Mutating a nanobody against bacterial ribosome hibernation promoting factor

The target is ribosome hibernation promoting factor from bacteria: MNIHIQARSFALTDSLREYIERRLRFALGWADDRLRQISVRLSDENGPRGGEDKRCRIQITLRGAPSVVIDDTEADLYVAIDRAADRAGRSVARRLERQRDYRQGPSPATTPADPITLSLR

The starting nanobody, numbered sequentially along the chain, is: QWQLVESGGGLVQAGGSLRLSCTASGFTGRILLMGWYRQTAGNEREWVAFINIRGKTWYADSVKGRFTISRDNAKNTVYLQMNSLKPEDTAVYYCAATGLSGGILDSYWGQGTPVTVSS

Computed backbone of the complex, before any changes:
């Protein structure tokens, strides 16, 4: 997976980078062959005011599908990362669900439409 | 309704081997990712390895070259072959999985299997 991480207003430590990479691997590793790039932006929106001010933005560029963008703001940075990663995984699943390789379960065999049905398309 | 069931934990001497397994039972969708975490007393859960539905694997640096993850998609089972075990590998090992059913993507954890490596 190709992951690019930027942090604004606080340090991007090796531990934080490793955590983000593991968390995204868990949420998105199932779709590795369809991921072109993942961009993560972390910021502190309100600084010392407190409240829900830790933001995690994830943008995912997919092969052959529109990009996915998730934006999550929480009081705790790791909570923002976890929720953004989970939402990203679910959004990618919905985006790819329309494609043959990721549809839920084997489809039942369908009888080919008779000629009259095809003519009505 | 569905659950992850781990097995294969136990007591082994340093340098020995164990094979953990984890089976997802009762699941009617597709299991896209399976893997292992471990936890020592008083510490955070540490990632060990992942394997996806297409067979791609990832390992933590601390286990790379000693542990091998594999899966049997027909049985919804993941395995962790642990070789050259060290006392620092002593932990409770948790199975994890990500599944897709009815358009819903969810993640699940097993209850854990203890591994003790004595020196």
């Amino acid at each position: 997976m190709n992951i690019h991480i930027q942090a604004r207003s606080f340090a991007l430590t090796d531990s934080l980078r490793e955590y983000i990479e593991r968390r995204l691997r868990f949420a998105l590793g199932w779709a590795d062959d369809r991921l072109r790039q993942i961009s993560v932006r972390l910021s502190d929106e309100n600084g010392p005011r407190g409240g829900e001010d830790k933001r995690c933005r994830i943008q995912i560029t997919l092969r052959g599908a529109p990009s996915v963008v998730i934006d999550d703001t929480e009081a705790d940075l790791y909570v923002a990362i976890d929720r953004a990663a989970d939402r990203a995984g679910r959004s990618v699943a919905r985006r790819l669900e329309r494609q043959r390789d990721y549809r839920q379960g084997p489809s039942p065999a369908t009888t080919p439409a008779d000629p009259i049905t095809l003519s009505l398309r | 309704q569905w659950q992850l069931v781990e097995s294969g934990g136990g007591l082994v001497q340093a340098g020995g081997s164990l094979r953990l397994s984890c089976t997802a039972s009762g699941f009617t969708g597709r299991i896209l990712l399976m893997g292992w975490y471990r936890q020592t007393a008083g510490n955070e859960r540490e990632w060990v390895a992942f394997i996806n539905i297409r067979g791609k694997t990832w390992y933590a640096d601390s286990v790379k070259g000693r542990f091998t993850i594999s899966r049997d998609n027909a049985k919804n089972t993941v395995y962790l072959q642990m070789n050259s075990l060290k006392p620092e590998d002593t932990a409770v090992y948790y199975c994890a999985a990500t599944g897709l059913s009815g358009g819903i993507l969810d993640s699940y954890w097993g209850q854990g299997t203890p591994v003790t490596v004595s020196s």

Nothing here is measured: the structures are predicted, and each effect on binding is a computed judgment of the modelled interface.

The first variant combines L33Q, W58Y and T98N, and is computed to be unfavorable relative to the starting nanobody. Before the change, L33 in CDR1 rests against the target's F26 and W30, W58 in CDR2 covers the target's R25, G29 and D32, and T98 in CDR3 just grazes F26. The mutant cannot be placed reliably on the target, so there are no new contacts to read. Losing hydrophobic surface is a plausible cause, but no single mutation can be blamed. The start remains the parent sequence, meaning the best design so far, on which the next variant is built.

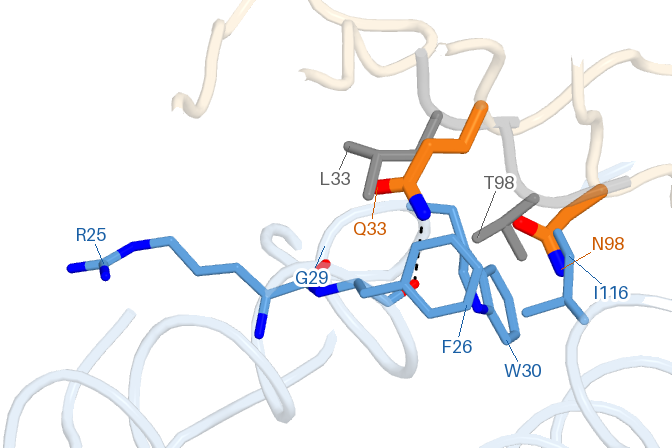
L33Q and T98N near target R25, F26, G29, W30 and I116, with old side chains in gray, new ones in orange and target residues in blue. Each close-up shows one of several predicted models, with close polar atoms joined by dashes; only those that persist from model to model count as bonds in the text.

L33N on its own is also computed to be unfavorable. Leucine offers a branched hydrocarbon to the rings of target F26 and W30, whereas asparagine offers an amide that is costly to pull out of water without hydrogen bond partners. No dependable binding mode emerges, which suggests that this aromatic patch needs a nonpolar neighbor. L33 stays.

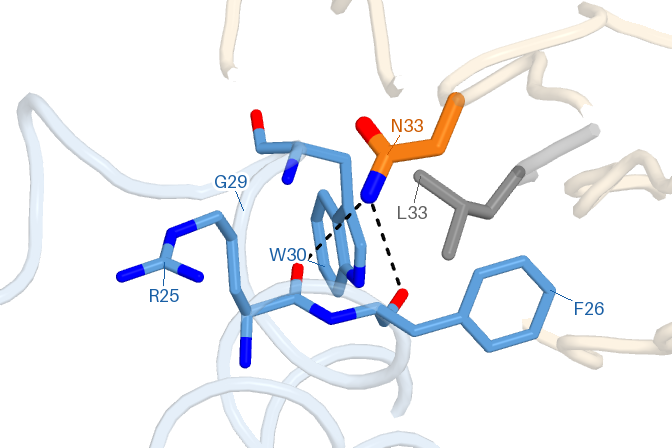
L33N beside target R25, F26, G29 and W30.

With T98I in CDR3, the computed effect is favorable. Threonine only skims target F26, while isoleucine sits against both F26 and W30, and the binder's L33 picks up a contact with target G29. Trading a hydroxyl for more hydrocarbon probably lets the side chain cover the aromatic patch more fully. This variant becomes the parent sequence.

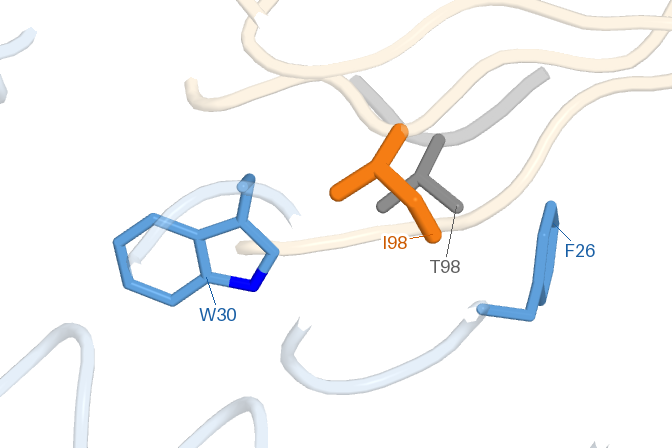
T98I with target F26 and W30.

At the same position, I98A is computed to be unfavorable. Alanine loses the contact with target W30 and hardly reaches F26, and the nanobody shifts on the target. Taken with the threonine result, this suggests that position 98 needs reach as well as nonpolar character. I98 is retained.

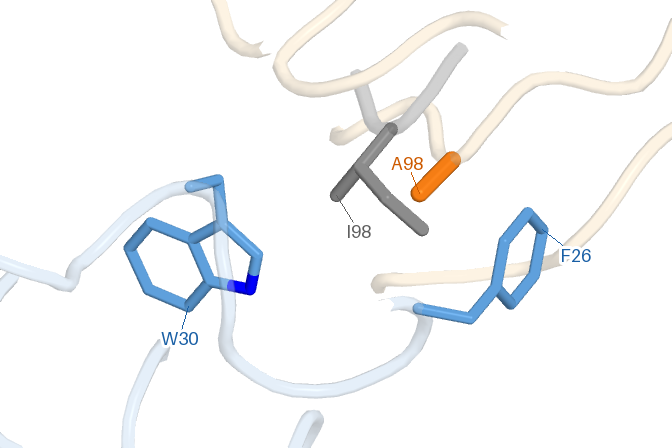
I98A with target F26 and W30.

Combining L33N, K56H and G102Q gives a variant computed to be strongly unfavorable. In the parent sequence, L33 touches target F26, G29 and W30, K56 in CDR2 forms a salt bridge with target D32, and G102 in CDR3 brushes target Q104. The variant has no trustworthy placement. L33N has already hurt by itself, and a mostly neutral histidine would be a poor substitute in a salt bridge, but the share of each mutation is unknown. None is kept.

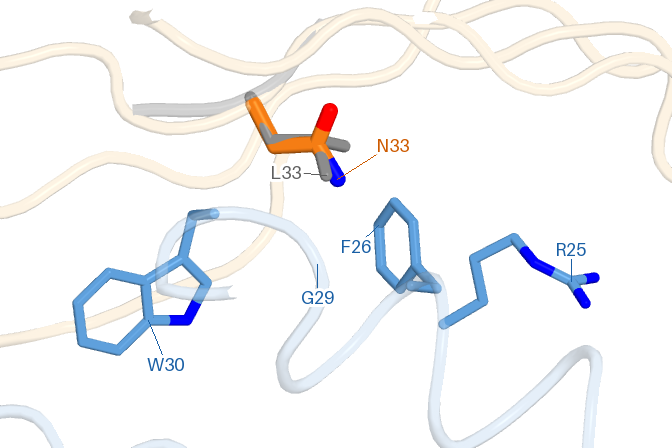
L33N near target R25, F26, G29 and W30, with the variant laid onto the earlier design's pose.

I53D, L105I and S107L together are likewise computed to be strongly unfavorable, and are dropped. I53 in CDR2 has no consistent partner in the parent sequence. In CDR3, L105 lies among target W30, G89, R90 and A93, and S107 meets target F26. The mutant complex is too uncertain to interpret. An added charge, a branch moved closer to the backbone and a bulkier residue next to F26 could each contribute.

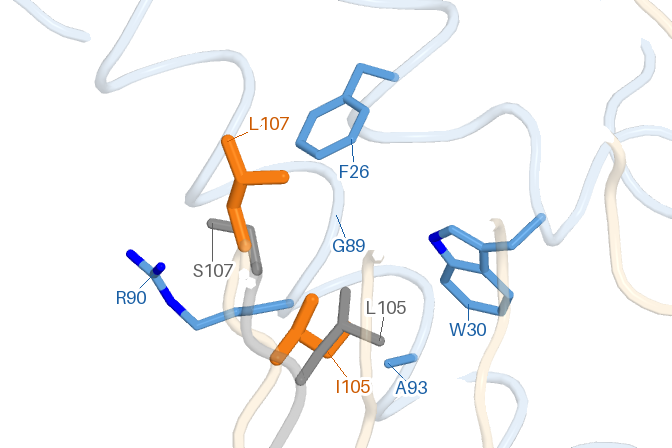
L105I and S107L near target F26, W30, G89, R90 and A93, with the variant laid onto the earlier design's pose.

The variant carrying I53H, I98V and S101R is computed to be favorable. Where I53 has no lasting contact, H53 hydrogen bonds to the backbone of target W30 and leans on target Y102, using both the polar and the flat character of its ring. V98 still reaches target F26 and W30. In CDR3, R101 lies against target T110, replacing serine's faint contact with Q104. The nanobody moves, and its L105 loses touch with target R90. The histidine contacts are an appealing explanation, but this variant does not isolate them. All three mutations enter the parent sequence.

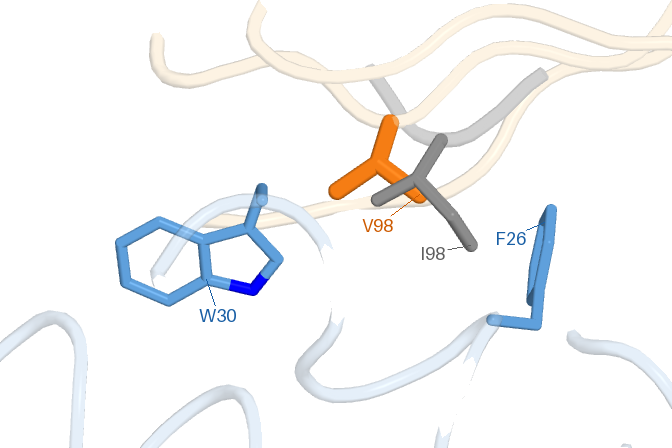
I98V with target F26 and W30.

For W58Q in CDR2, the computed result is strongly unfavorable. The tryptophan spans target R25, G29 and D32, and with glutamine the nanobody finds no convincing position. A glycine such as G29 leaves backbone exposed for a broad ring to lie on, and arginine also pairs well with aromatic faces. A narrow, flexible amide probably cannot replace that surface, so W58 stays.

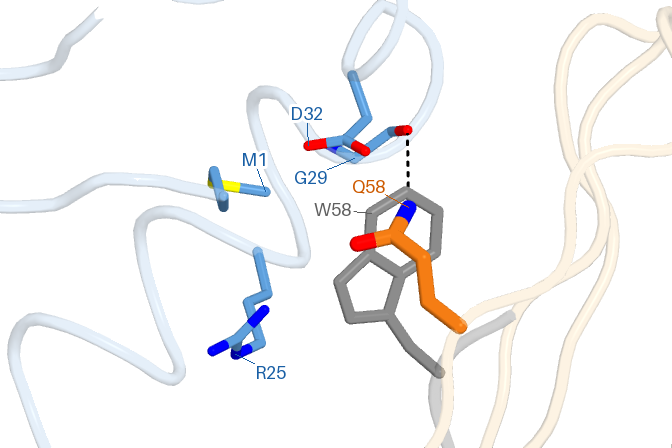
W58Q with target M1, R25, G29 and D32.

S107L, now made alone, is computed to be highly unfavorable and is discarded. Serine sits against target F26, and the leucine variant yields no reliable complex. Leucine would ordinarily suit a phenylalanine neighbor, so the likely problem is lack of room. This mutation could be enough to explain the earlier triple that contained it, which leaves the effects of I53D and L105I open.

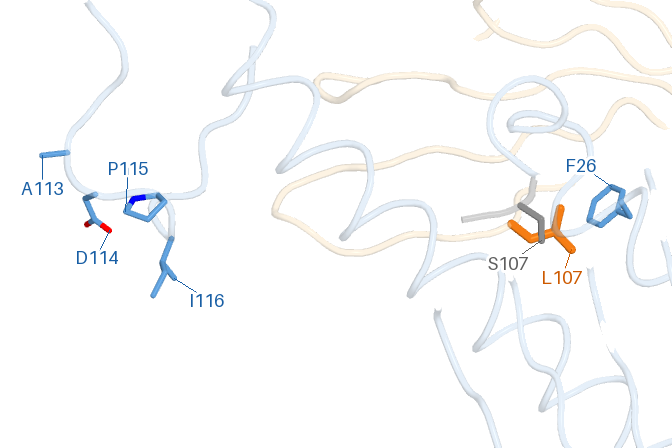
S107L with target F26, A113, D114, P115 and I116.

F50G in CDR2 is computed to be very unfavorable too. The binder's phenylalanine presses against R25 and F26 on a target helix, and without it the binding mode is unresolved. Glycine presumably leaves a gap over those residues, and may also loosen the nanobody's own strand. The parent sequence keeps F50.

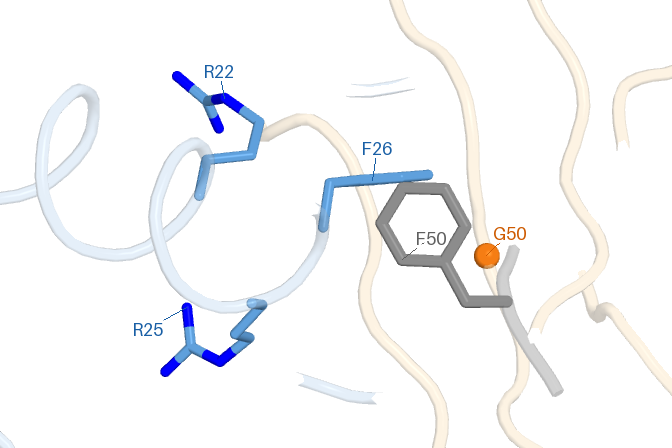
F50G with target R22, R25 and F26.

The CDR2 mutation R54F is computed to be unfavorable. Arginine forms salt bridges with target D33 and D101, while phenylalanine touches D33 and Y102 but cannot pair with either charge. As the nanobody shifts, its R30 gains a hydrogen bond to the backbone of target R103 and its L105 regains target R90. Those gains apparently do not make up for removing a positive charge between two acidic residues, and R54 is retained.

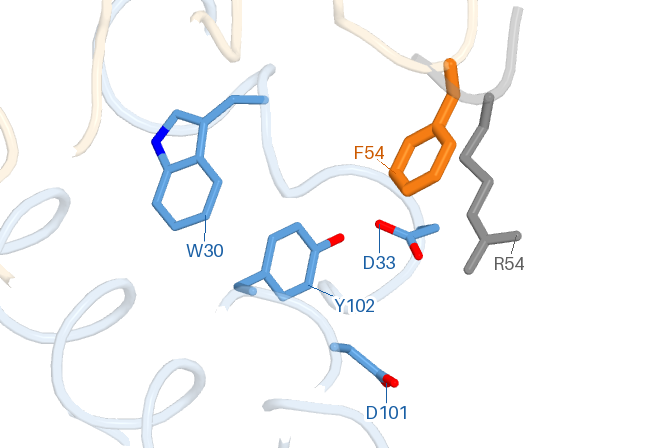
R54F with target W30, D33, D101 and Y102.

Made together, L33D, D106N and Y108N are computed to be strongly unfavorable. L33D puts a carboxylate where leucine contacts target F26, G29 and W30. In CDR3, D106N removes the charge behind a salt bridge to target R90, and Y108N replaces a ring that only glances off target A113. No credible arrangement is predicted. Burying an acid against the aromatic patch would fit the other losses with polar residues at position 33, though the lost salt bridge may matter as well. The parent sequence is unchanged.

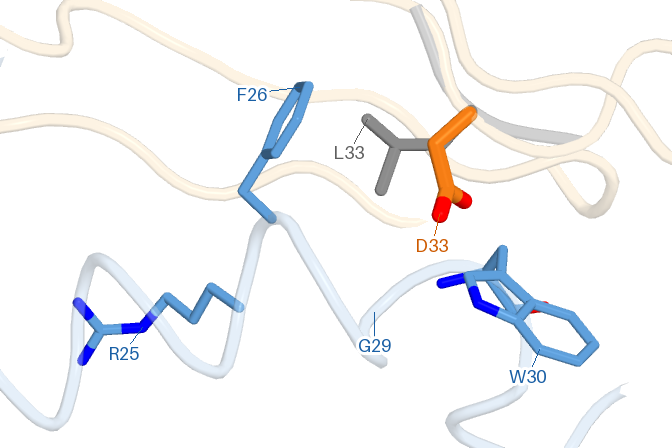
L33D near target R25, F26, G29 and W30, with the variant laid onto the earlier design's pose.

A96T, at the base of CDR3, is computed to be favorable. Both alanine and threonine contact target F26. The nanobody resettles so that its L105 meets target R90 again, while its L33 and Y37 lose their contacts with F26. The slightly larger side chain may change how the binder seats around that ring, but the contacts do not clearly explain the gain. T96 joins the parent sequence.

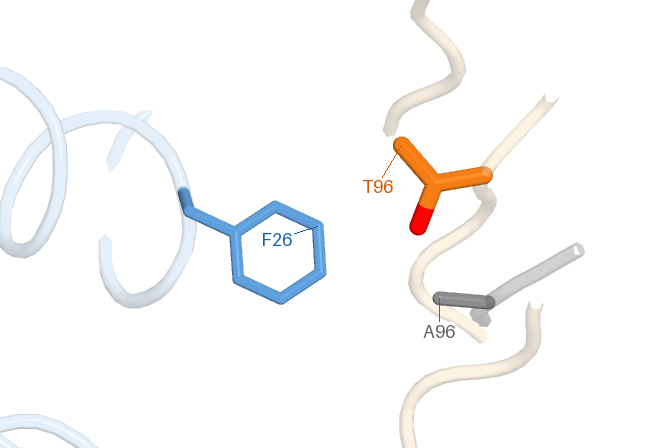
A96T beside target F26.

H53Y is computed to be about neutral. Histidine's hydrogen bond to the target W30 backbone and its contact with Y102 give way to tyrosine resting against W30. In the shifted complex, the binder's R30 moves its hydrogen bond from the backbone of target D101 to that of Y102 and touches R103, while the binder's R54 loses its salt bridge with D101. Gains and losses seem to cancel, and H53 stays.

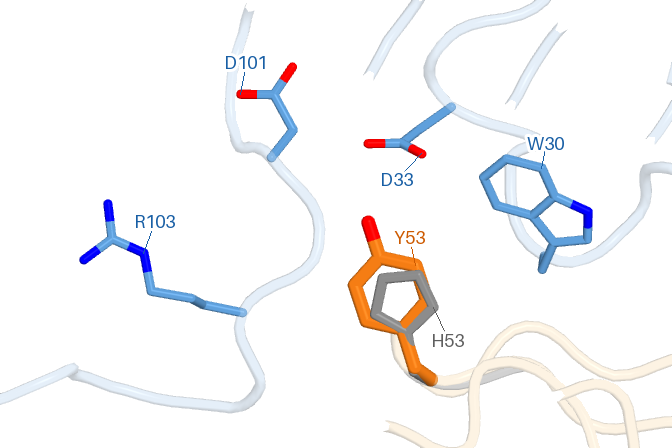
H53Y near target W30, D33, D101 and R103, with the old binder laid onto the new pose.

A variant with L32V in CDR1 plus F50Y and N52Q in CDR2 is computed to be strongly unfavorable. Valine keeps leucine's contact with target W30 but loses Y102, and tyrosine meets target R25 and F26 as phenylalanine does. N52 hydrogen bonds to the backbone of target G29, whereas the longer glutamine makes only marginal contact with G29, W30 and D32. The nanobody shifts, its L33 trades target G29 and W30 for F26, and its R30 loses the bond to the target D101 backbone. These conservative changes appear to upset a close fit when combined, and none is carried forward.

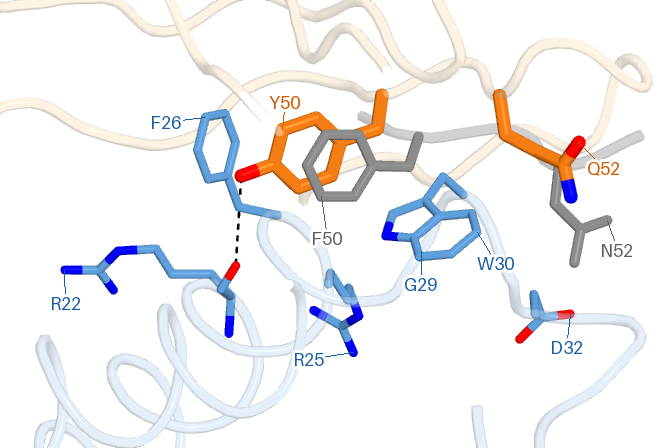
F50Y and N52Q with target R22, R25, F26, G29, W30 and D32.

By itself, L32F is computed to be highly unfavorable. Like valine, phenylalanine keeps target W30 and loses Y102. The nanobody again moves, pulling its L33 off target G29 and W30 and breaking the bond from its R30 to the target D101 backbone. Its D61 also ends up near target E18, where like charges should repel. Similar losses with a smaller and a larger residue suggest that leucine's shape matters, although only the phenylalanine is tested alone. L32 stays.

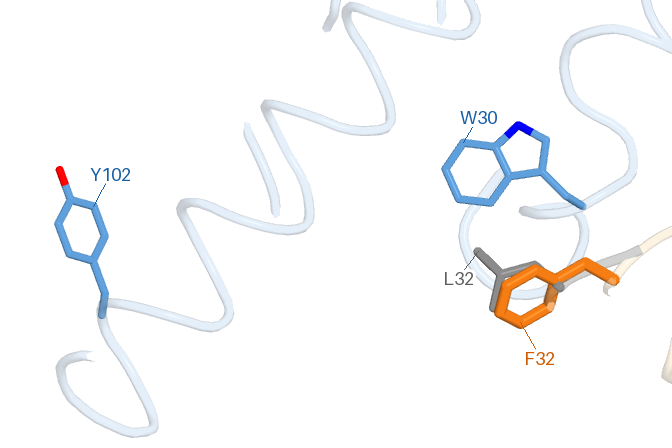
L32F with target W30 and Y102.

V98M is computed to make essentially no difference. In the current parent sequence V98 contacts target F26, and methionine does the same, while the binder's R54 loses its salt bridge to target D101. Position 98 seems to accept several nonpolar shapes larger than alanine. V98 is kept.

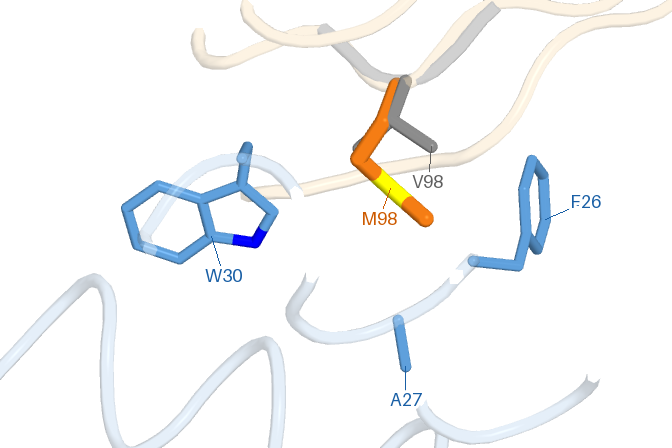
V98M with target F26, A27 and W30.

The best design overall comes from the A96T variant and differs from the start by I53H, A96T, T98V and S101R. It is computed to be far more favorable than the starting nanobody, although its interface is predicted with only moderate confidence.

Its sequence is: QWQLVESGGGLVQAGGSLRLSCTASGFTGRILLMGWYRQTAGNEREWVAFINHRGKTWYADSVKGRFTISRDNAKNTVYLQMNSLKPEDTAVYYCTAVGLRGGILDSYWGQGTPVTVSS

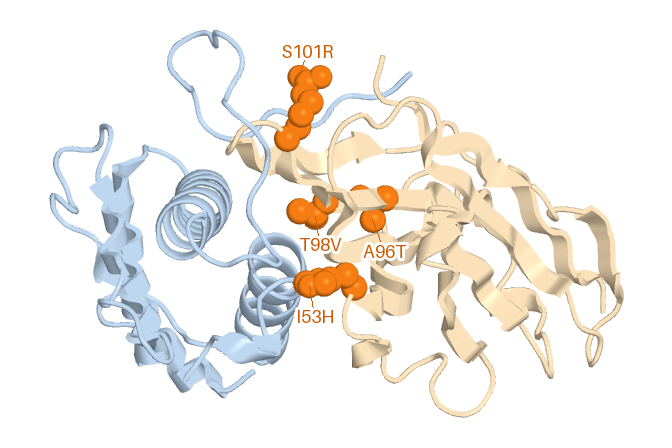
The whole final complex, with the target in pale blue, the binder in pale orange and the side chains changed by I53H, A96T, T98V and S101R as orange spheres.

The predictions favor a binder that fits closely around the target's F26 and W30. On the nanobody, that means leucines at 32 and 33, phenylalanine at 50, threonine at 96, a medium-sized hydrophobic residue at 98 and a small one such as serine at 107. The binder's L105 links this patch to the target helix bearing G89, R90 and A93, though it is never varied alone. In CDR2, the predictions favor tryptophan at 58 over target R25 and G29, arginine at 54 near target D33 and D101, and either histidine or tyrosine at 53. The best design also keeps the hydrogen bond from N52 to target G29 and the salt bridge from K56 to target D32, whose separate contributions are untested. The changes to avoid, by these predictions, are polar or charged residues at 33, extra bulk at 32 or 107, shrinking 98 to alanine, removing the rings at 50 or 58, and giving up the positive charge at 54.